Q: The target is an ApaG domain-containing protein from Flavobacteriales: MCRTMLKKNTHIDNIKGIRISVKSKFKKPFLKKNKPLYLFSSSIVVYNFSNSNIQILSNYKCILEPFFKKNSILKFSSKPLLKPGKRVKIYLDHFLKSKAAIVNSYFSMISLNNSKKFKAYIPPIKLTHPEILN

The starting design is an antibody Fv: VH: QVQLVQSGAEVKKPGASVKVSCKASGYISPNPSLHWVRQAPGQGLEWMGETSHNLNLITYNEKFKGKATMTRDTSTSTAYMELSSLRSEDTAVYYCTIYLYGLDDEFYWGQGTLVTVSS VL: DIVMTQTPLSLSVTPGQPASISCRSSQSLLYPDGYSYLEWYLQKPGQSPKLLIYKASERFSGVPDRFSGSGSGTGFTLKISRVEAEDVGVYYCFQSYDSPPTFGGGTKLEIK

Predicted complex (target, then binder):
């Protein structure tokens, strides 16, 4: 289910000091069964400015295209550990049927200090094919 | 059509090493996340490790740390698993597989590579 | 590690009759998204495993509708409504919920 991320971020901000930045890039077009698809990649950096050991459990994302919507979950079975003061870079691929989309997403995380699970929202990602940009 | 094609069967002596390859053909992302699974003769399936594209990380099942080394060559879309210090207990079929919950929920298996370790 | 326990170890089934295979996990596989991350595979003799069911109940593309999966949390069932000769092989459940992901011990299905 796709929802506005701003409301969720303010409501779920119980673990202060998790900061997320994102850069996105069009990679290439390709054909799948004679239909065009467009590959985008997001490089996401998660900074842990808190005092807690954090594990990153999954990425939930919703891709909103003009005529298509899809939800997905990418689980990280290795549950990478992010110690206080450290950062990690995570790569997400987005396969679009159209040349533009908005991606709303978050990481599900756990604080090992108190075993509390929480959501860390990623800034909304706007994906636009270079042909559309001026 | 996506296909994972593995290298051929190998017979090795104890103490040797072997390198199994897994090449993606058809359309796959340049850096697929890929898993290795083994199956000893007459036995079940056992997960060995993962090369994670998304984390740029290799995660080993603790049982196989020091035994298995997983690498990839992105220019040829080929993943490798090297087994060192082979023992008879390492005789098995080794599979590469992709299982990805995502936009298209993708699942592929290689045909398997039999590695036989005998004196 | 999550232990996956399959029952029975083997089945012998008359063609056209139903079959049922159980899988139990030592921990819940239920994720916050409402899905249980449990897969069913069939390995025919001499072949690699092939996916039948994922997320406990989702039939993979091209899999006949006589195959169905059910269950949530720790208990799961694969059903075949009418067994055919091509269904012979070993069935494995697999959890992709946590690392290391783990397989059940397998259930061999044979035709009487």
């Amino acid at each position: 289910m796709c929802r506005t991320m701003l409301k969720k971020n303010t409501h779920i901000d119980n673990i202060k000091g998790i900061r997320i930045s994102v850069k996105s890039k069009f990679k290439k077009p390709f054909l799948k069964k004679n239909k065009p698809l467009y590959l985008f990649s997001s490089s996401i950096v998660v900074y842990n400015f808190s005092n807690s050991n954090i594990q990153i459990l999954s990425n939930y994302k919703c891709i909103l295209e003009p005529f298509f919507k899809k939800n997905s979950i990418l689980k990280f079975s290795s549950k990478p550990l992010l110690k206080p003061g450290k950062r990690v870079k995570i790569y997400l691929d987005h396969f679009l049927k159209s040349k533009a989309a908005i991606v709303n997403s978050y990481f599900s995380m756990i604080s090992l200090n108190n075993s509390k699970k929480f959501k860390a929202y990623i800034p909304p990602i706007k994906l636009t094919h270079p042909e559309i940009l001026n | 059509q996506v296909q994972l094609v593995q290298s051929g069967a190998e017979v090795k002596k104890p103490g040797a090493s072997v390198k199994v390859s897994c090449k993606a053909s058809g359309y796959i992302s340049p850096n697929p996340s890929l898993h290795w699974v083994r199956q000893a003769p007459g036995q079940g399936l056992e997960w060995m490790g993962e090369t994670s594209h998304n984390l740029n990380l290799i995660t080993y099942n603790e049982k196989f740390k020091g035994k298995a080394t997983m690498t990839r060559d992105t220019s040829t879309s080929t993943a490798y698993m090297e087994l060192s210090s082979l023992r008879s207990e390492d005789t098995a079929v080794y599979y590469c597989t992709i299982y990805l919950y995502g936009l298209d929920d993708e699942f592929y298996w290689g045909q398997g590579t039999l590695v036989t370790v005998s004196s | 590690d999550i232990v996956m326990t399959q029952t029975p170890l083997s089945l012998s089934v008359t063609p056209g009759q139903p079959a049922s295979i159980s899988c139990r996990s030592s921990q819940s596989l239920l994720y916050p998204d409402g899905y249980s991350y449990l897969e069913w595979y069939l390995q025919k003799p001499g072949q690699s495993p092939k996916l039948l069911i994922y997320k406990a109940s989702e039939r993979f593309s091209g899999v006949p509708d006589r195959f169905s999966g059910s269950g949530s949390g720790t208990g799961f069932t694969l059903k075949i409504s009418r067994v055919e000769a091509e269904d012979v092989g070993v069935y494995y459940c697999f959890q992709s919920y946590d690392s290391p992901p783990t397989f059940g011990g397998g259930t061999k299905l044979e035709i009487k």

How does it sit?

A: Every structure and binding effect here is computed, not measured. Numbering is sequential along each chain, and residues without VH or VL belong to the target. The Fv lies mostly against strands. VH Y27 meets K28 and F30, VH N54 and VH L55 lie around L74, F76 and Y91, and acidic CDR-H3 residues pair with K32 and K70. VL runs along I73 to K79.

Q: VH N54 rests on L74 and hydrogen-bonds to the Y91 backbone through both backbone and side chain. Is VH N54→W worth it?

A: Probably not; binding is predicted to fall sharply, so the starting design remains our template. No reliable pose emerges. Tryptophan probably cannot fit there or reproduce the amide's hydrogen bond.

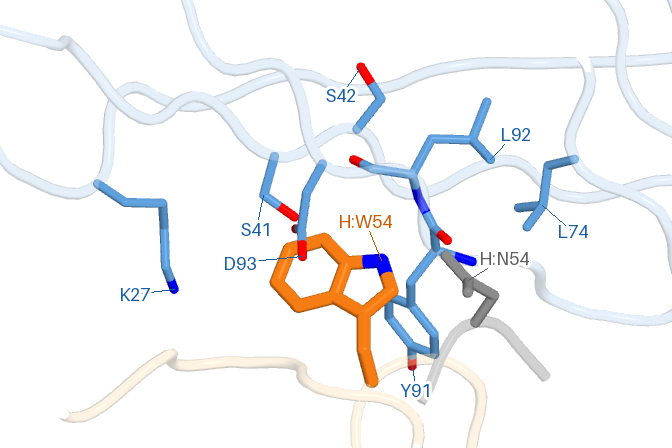
VH N54→W overlaid on the template's pose near L74, Y91 and D93, with the old side chain gray, the new one orange and target residues blue. Only one of the repeated predictions is pictured each time, with dashes for its possible hydrogen bonds; some don't hold up in repeat predictions, and the text doesn't count them.

Q: VH G102 only grazes K70, S72 and I73. If we make VH G102→E, do we lose predicted affinity?

A: No, a large gain is predicted, and this becomes the template. The glutamate lies against D93 and F95, and its backbone hydrogen-bonds to K70, replacing a bond from VH L103. VH I28 also gains contact with F30 and F95. Filling this space apparently outweighs the like charge of D93.

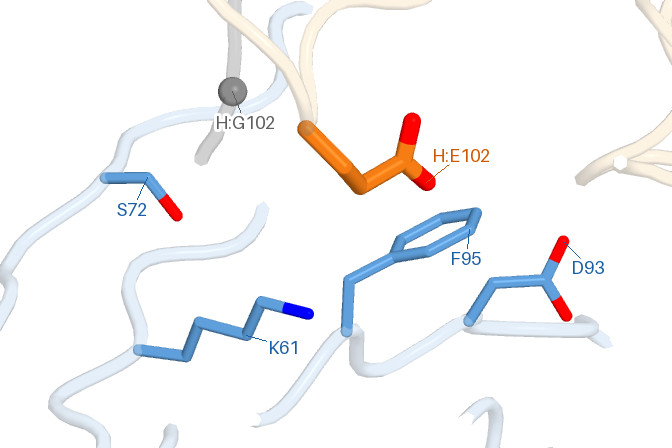
VH G102→E with K61, S72, D93 and F95.

Q: VH P30 brushes L39, VL Y37 rests on K75, and VL S99 on S77. Is VH P30→N + VL Y37→N + VL S99→L predicted to be worse at binding?

A: No, it's predicted to be better, and all three edits enter the template. VH N30 makes only glancing contact, VL N37 keeps K75, and VL L99 covers S77 and S78. VL Y31 and VL P32 settle against L57. Broader packing may help, but no single edit can take the credit.

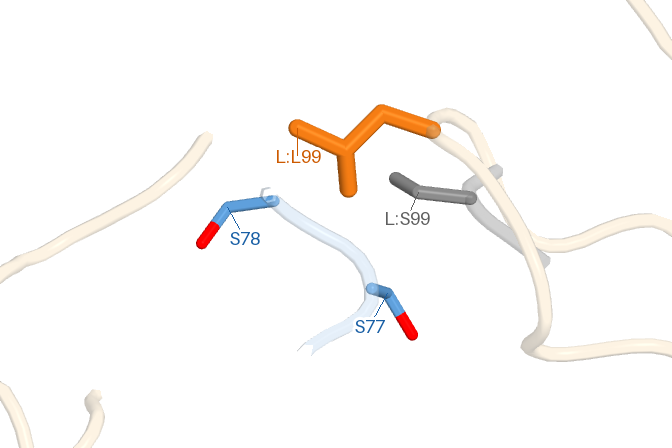
VL S99→L with S77 and S78.

Q: VL D98 forms a salt bridge with K79. Would modelled binding be better or worse after VL D98→H?

A: Neither, it's expected to be similar, and the template stays. Histidine hardly reaches K79, suggesting that the salt bridge contributes little.

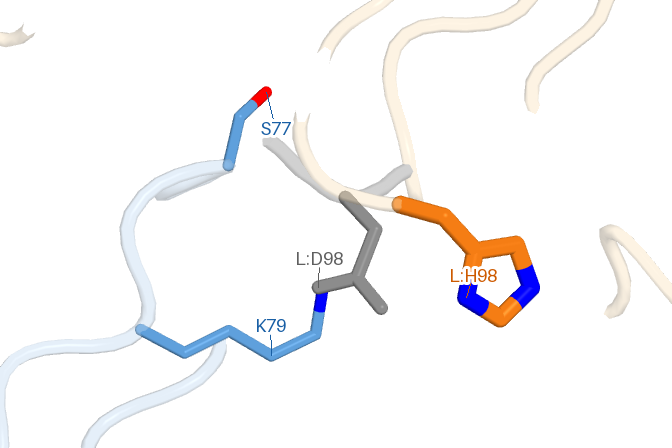
VL D98→H with S77 and K79.

Q: VH E102 lies against F95, its backbone bonded to K70. Is the reversion VH E102→G expected to bind less well?

A: Yes, less well by prediction, so glutamate stays. Glycine merely skims K70 and S72. Losing the packing and the hydrogen bond apparently costs more than removing a charge near D93 saves.

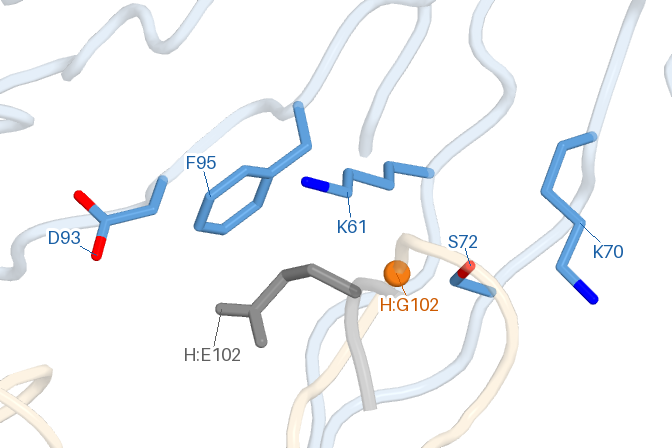
VH E102→G with K70, S72, D93 and F95.

Q: VH D104 now has only marginal contact with K70. Does the VH D104→Q variant retain less predicted affinity?

A: No, computed affinity is about the same, and the template is unchanged. Glutamine hydrogen-bonds to the N71 backbone, but a new polar bond may only repay the cost of displacing water.

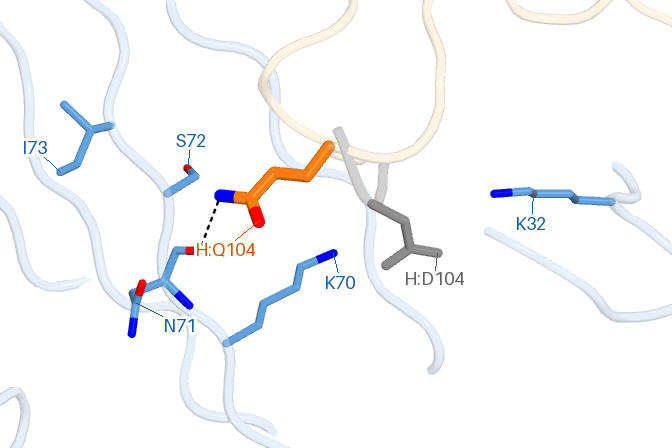
VH D104→Q with K32, K70 and N71.

Q: VH Y27 now sits against F30 and K32. I'm thinking about VH Y27→L. Worth it?

A: Probably not; a large drop in binding is predicted, so tyrosine stays. Leucine finds no lasting contact. Farther away, VH Y101 loses S72, and VL Y31 loses L57 and S58. The ring's reach and flat face probably help seat the whole Fv.

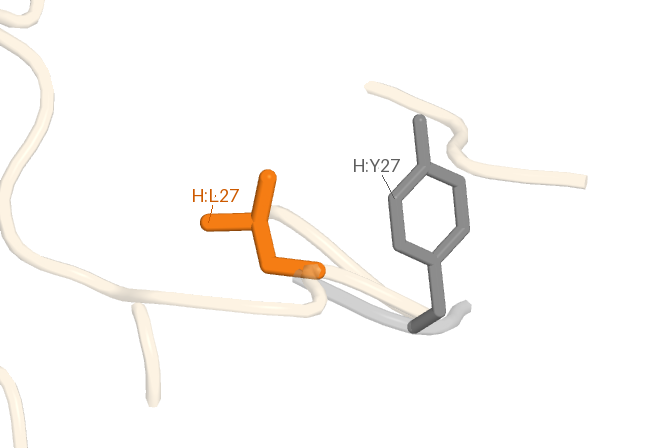
VH Y27→L, with the old binder overlaid on the new pose and no target residue close enough to draw.

Q: VH L55 nestles among F76, P80 and I90. If we make VH L55→G, do we lose predicted affinity?

A: Yes, modelled affinity falls steeply, and the template keeps leucine. The variant cannot be placed with confidence. Glycine presumably leaves that hydrophobic patch uncovered and loosens the loop.

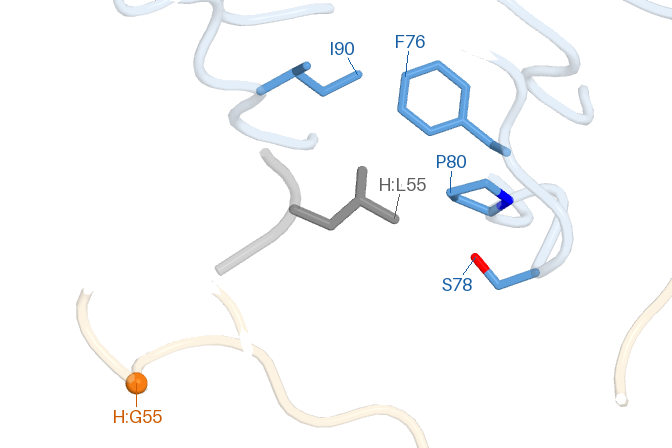
VH L55→G overlaid on the template's pose near F76, P80 and I90.

Q: VH N30 grazes K27, L39 and D93, VH N56 leans on Y91, and VH E102 engages K70 and F95. Is VH N30→P + VH N56→D + VH E102→G predicted to bind worse?

A: Yes, weaker binding is predicted, so none is kept. VH P30 brushes L39, VH D56 still meets Y91, and VH G102 scarcely reaches K70 or F95, although VH L103 regains its backbone bond to K70. The glycine edit was unfavorable alone and could explain the loss; the other two remain unresolved.

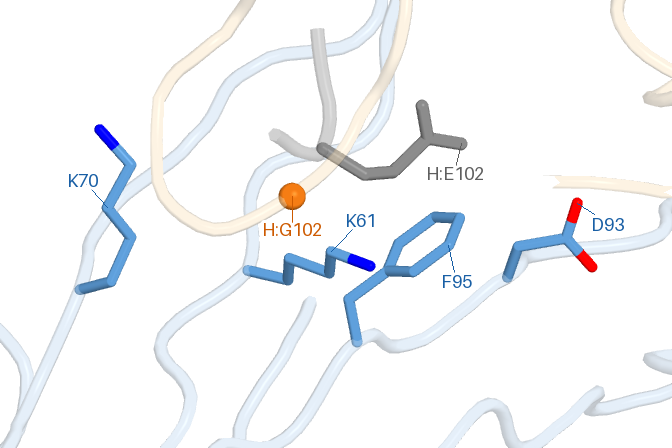
VH E102→G with K61, K70, D93 and F95.

Q: VH S29 skims K28 and L39, VH N54 bonds to Y91, and VL Y97 holds K79 through packing and a backbone bond. Would modelled binding be better or worse after VH S29→Y + VH N54→W + VL Y97→Q?

A: Much worse, by prediction, and the template stands. There is no trustworthy pose to read contacts from. The tryptophan edit did the same alone, making it the likely cause and telling us little about its companions.

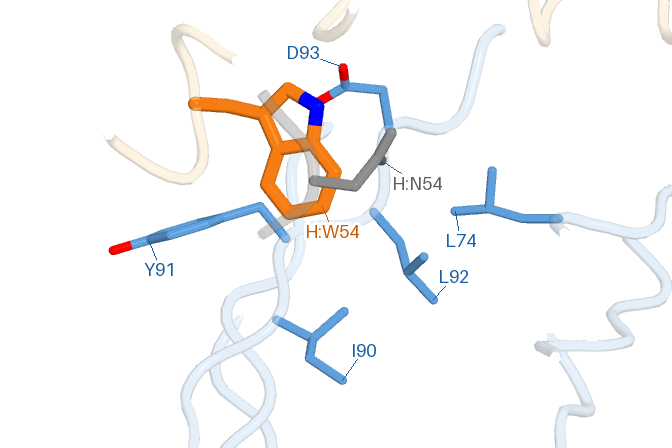
VH N54→W overlaid on the template's pose near L74, I90 and Y91.

Q: VH N30 lightly contacts the L39 area, VH L55 covers the F76 patch, and VL D98 pairs with K79. Is VH N30→T + VH L55→S + VL D98→T expected to bind less well?

A: Yes, far less well in the prediction, so the template is unchanged. No dependable pose appears. The edits aren't separated, but the earlier glycine result points to VH position 55, where a small, polar serine would cover the patch poorly.

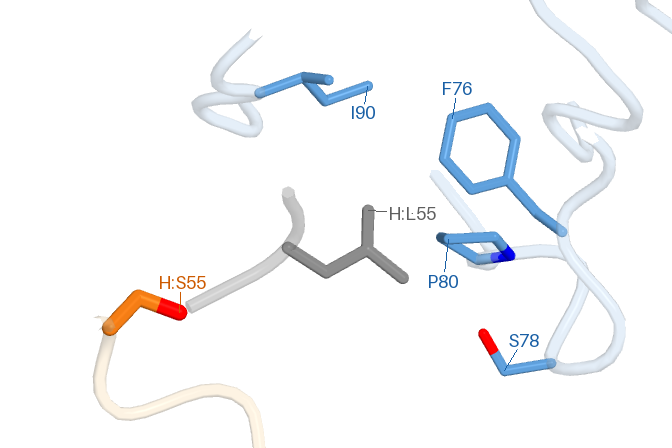
VH L55→S overlaid on the template's pose near F76, P80 and I90.

Q: Asparagine is close in size to that leucine against F76, P80 and I90. Does the VH L55→N variant retain less predicted affinity?

A: Yes, it's predicted to retain far less, and leucine stays. Again the pose is uncertain. Similar bulk seems insufficient: the patch probably needs a nonpolar partner, since burying an amide without hydrogen bonds is costly.

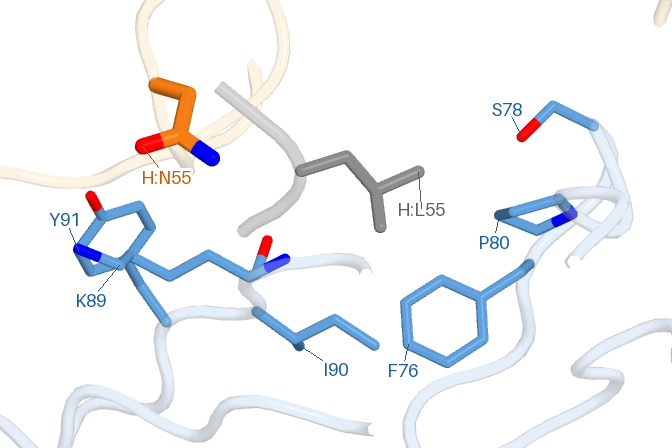
VH L55→N overlaid on the template's pose near F76, P80, I90 and Y91.

Q: VL F60, in CDR-L2, has no consistent contact with the target. Is VL F60→Y worth it?

A: Probably, yes. A gain in binding is predicted, and the edit joins the template. Tyrosine has no consistent contact either, while elsewhere VH Y27 picks up L37 and VH N30 picks up F30. The effect may be indirect; local contacts don't explain it.

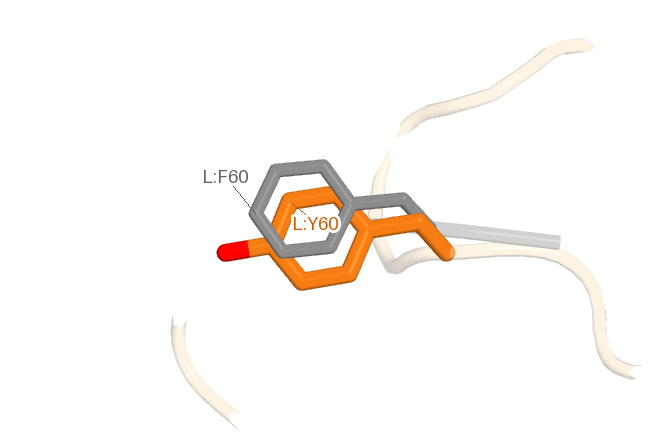
VL F60→Y, with no target residue close enough to draw.

Q: VL D98 still pairs with K79. If we make VL D98→E, do we lose predicted affinity?

A: No, computed affinity is roughly kept, and the template stays. Despite its charge, glutamate only brushes S77 and K79. VL Y31 gains a hydrogen bond to K79, while VL Y35 loses I73. As with histidine, the salt bridge looks dispensable.

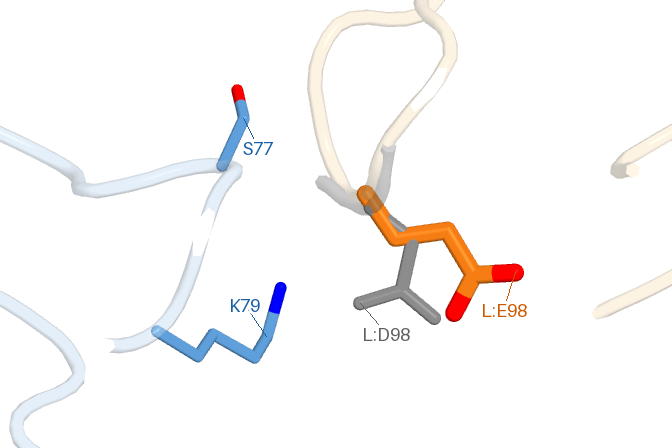
VL D98→E with S77 and K79.

Q: VH L103 lies on L37 and F95, VL P32 meets L57, S108 and K117, and VL D33 grazes I73 and K75. Is VH L103→Y + VL P32→W + VL D33→M predicted to bind worse?

A: Yes, predicted binding is much worse, and none is kept. VH Y103 only skims K32, K70 and F95. VL W32 trades L57 for F118 and K119, and VL M33 reaches Y60. Packing also disappears between VH N56 and Y91, VL Y31 and L57, and VL Y97 and K79. The added bulk may shift the Fv, though no edit can be singled out.

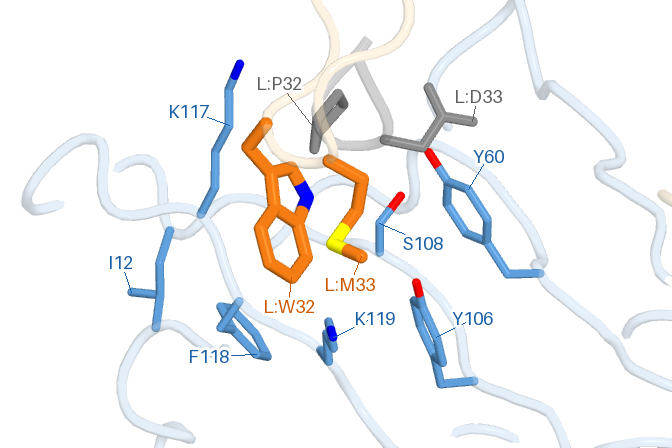
VL P32→W + VL D33→M with Y60, S108, K117, F118 and K119.

Q: Which design comes out best overall?

A: The one carrying VH P30→N + VH G102→E + VL Y37→N + VL F60→Y + VL S99→L. It is predicted to bind far better than the start, with a confidently modelled interface.

Its sequence is: VH: QVQLVQSGAEVKKPGASVKVSCKASGYISNNPSLHWVRQAPGQGLEWMGETSHNLNLITYNEKFKGKATMTRDTSTSTAYMELSSLRSEDTAVYYCTIYLYELDDEFYWGQGTLVTVSS VL: DIVMTQTPLSLSVTPGQPASISCRSSQSLLYPDGYSNLEWYLQKPGQSPKLLIYKASERYSGVPDRFSGSGSGTGFTLKISRVEAEDVGVYYCFQSYDLPPTFGGGTKLEIK

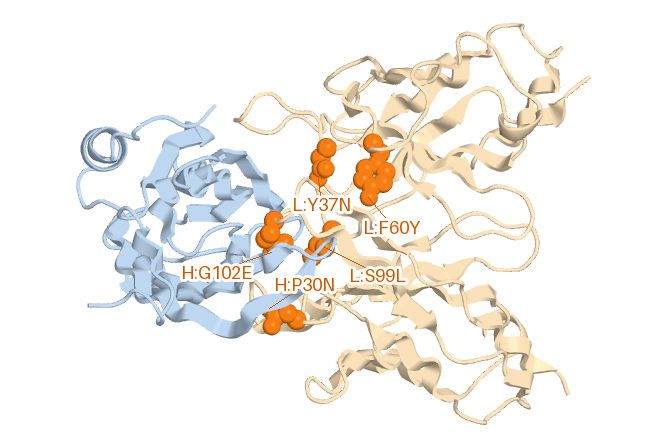
The whole final complex, with the target pale blue, the binder pale orange and side chains that differ from the start as orange spheres.

Q: So what does this target want from a binder?

A: The predictions favor an interface anchored by VH. That means a nonpolar leucine at VH 55 against F76, P80 and I90, a compact asparagine at VH 54 bonding to the Y91 backbone, and an aromatic ring at VH 27 against F30 and K32. At VH 102 they prefer glutamate to glycine, apparently for its packing on F95 and backbone bond to K70, despite nearby D93.

They also favor tyrosine at VL 60, for unclear reasons, and VH N30, VL N37 and VL L99 as a set. Charge at VL 98 or VH 104 seems to matter little, even on this lysine-rich surface. They argue against glycine or polar residues at VH 55, tryptophan at VH 54, leucine at VH 27, and enlarging VH 103, VL 32 and VL 33 together.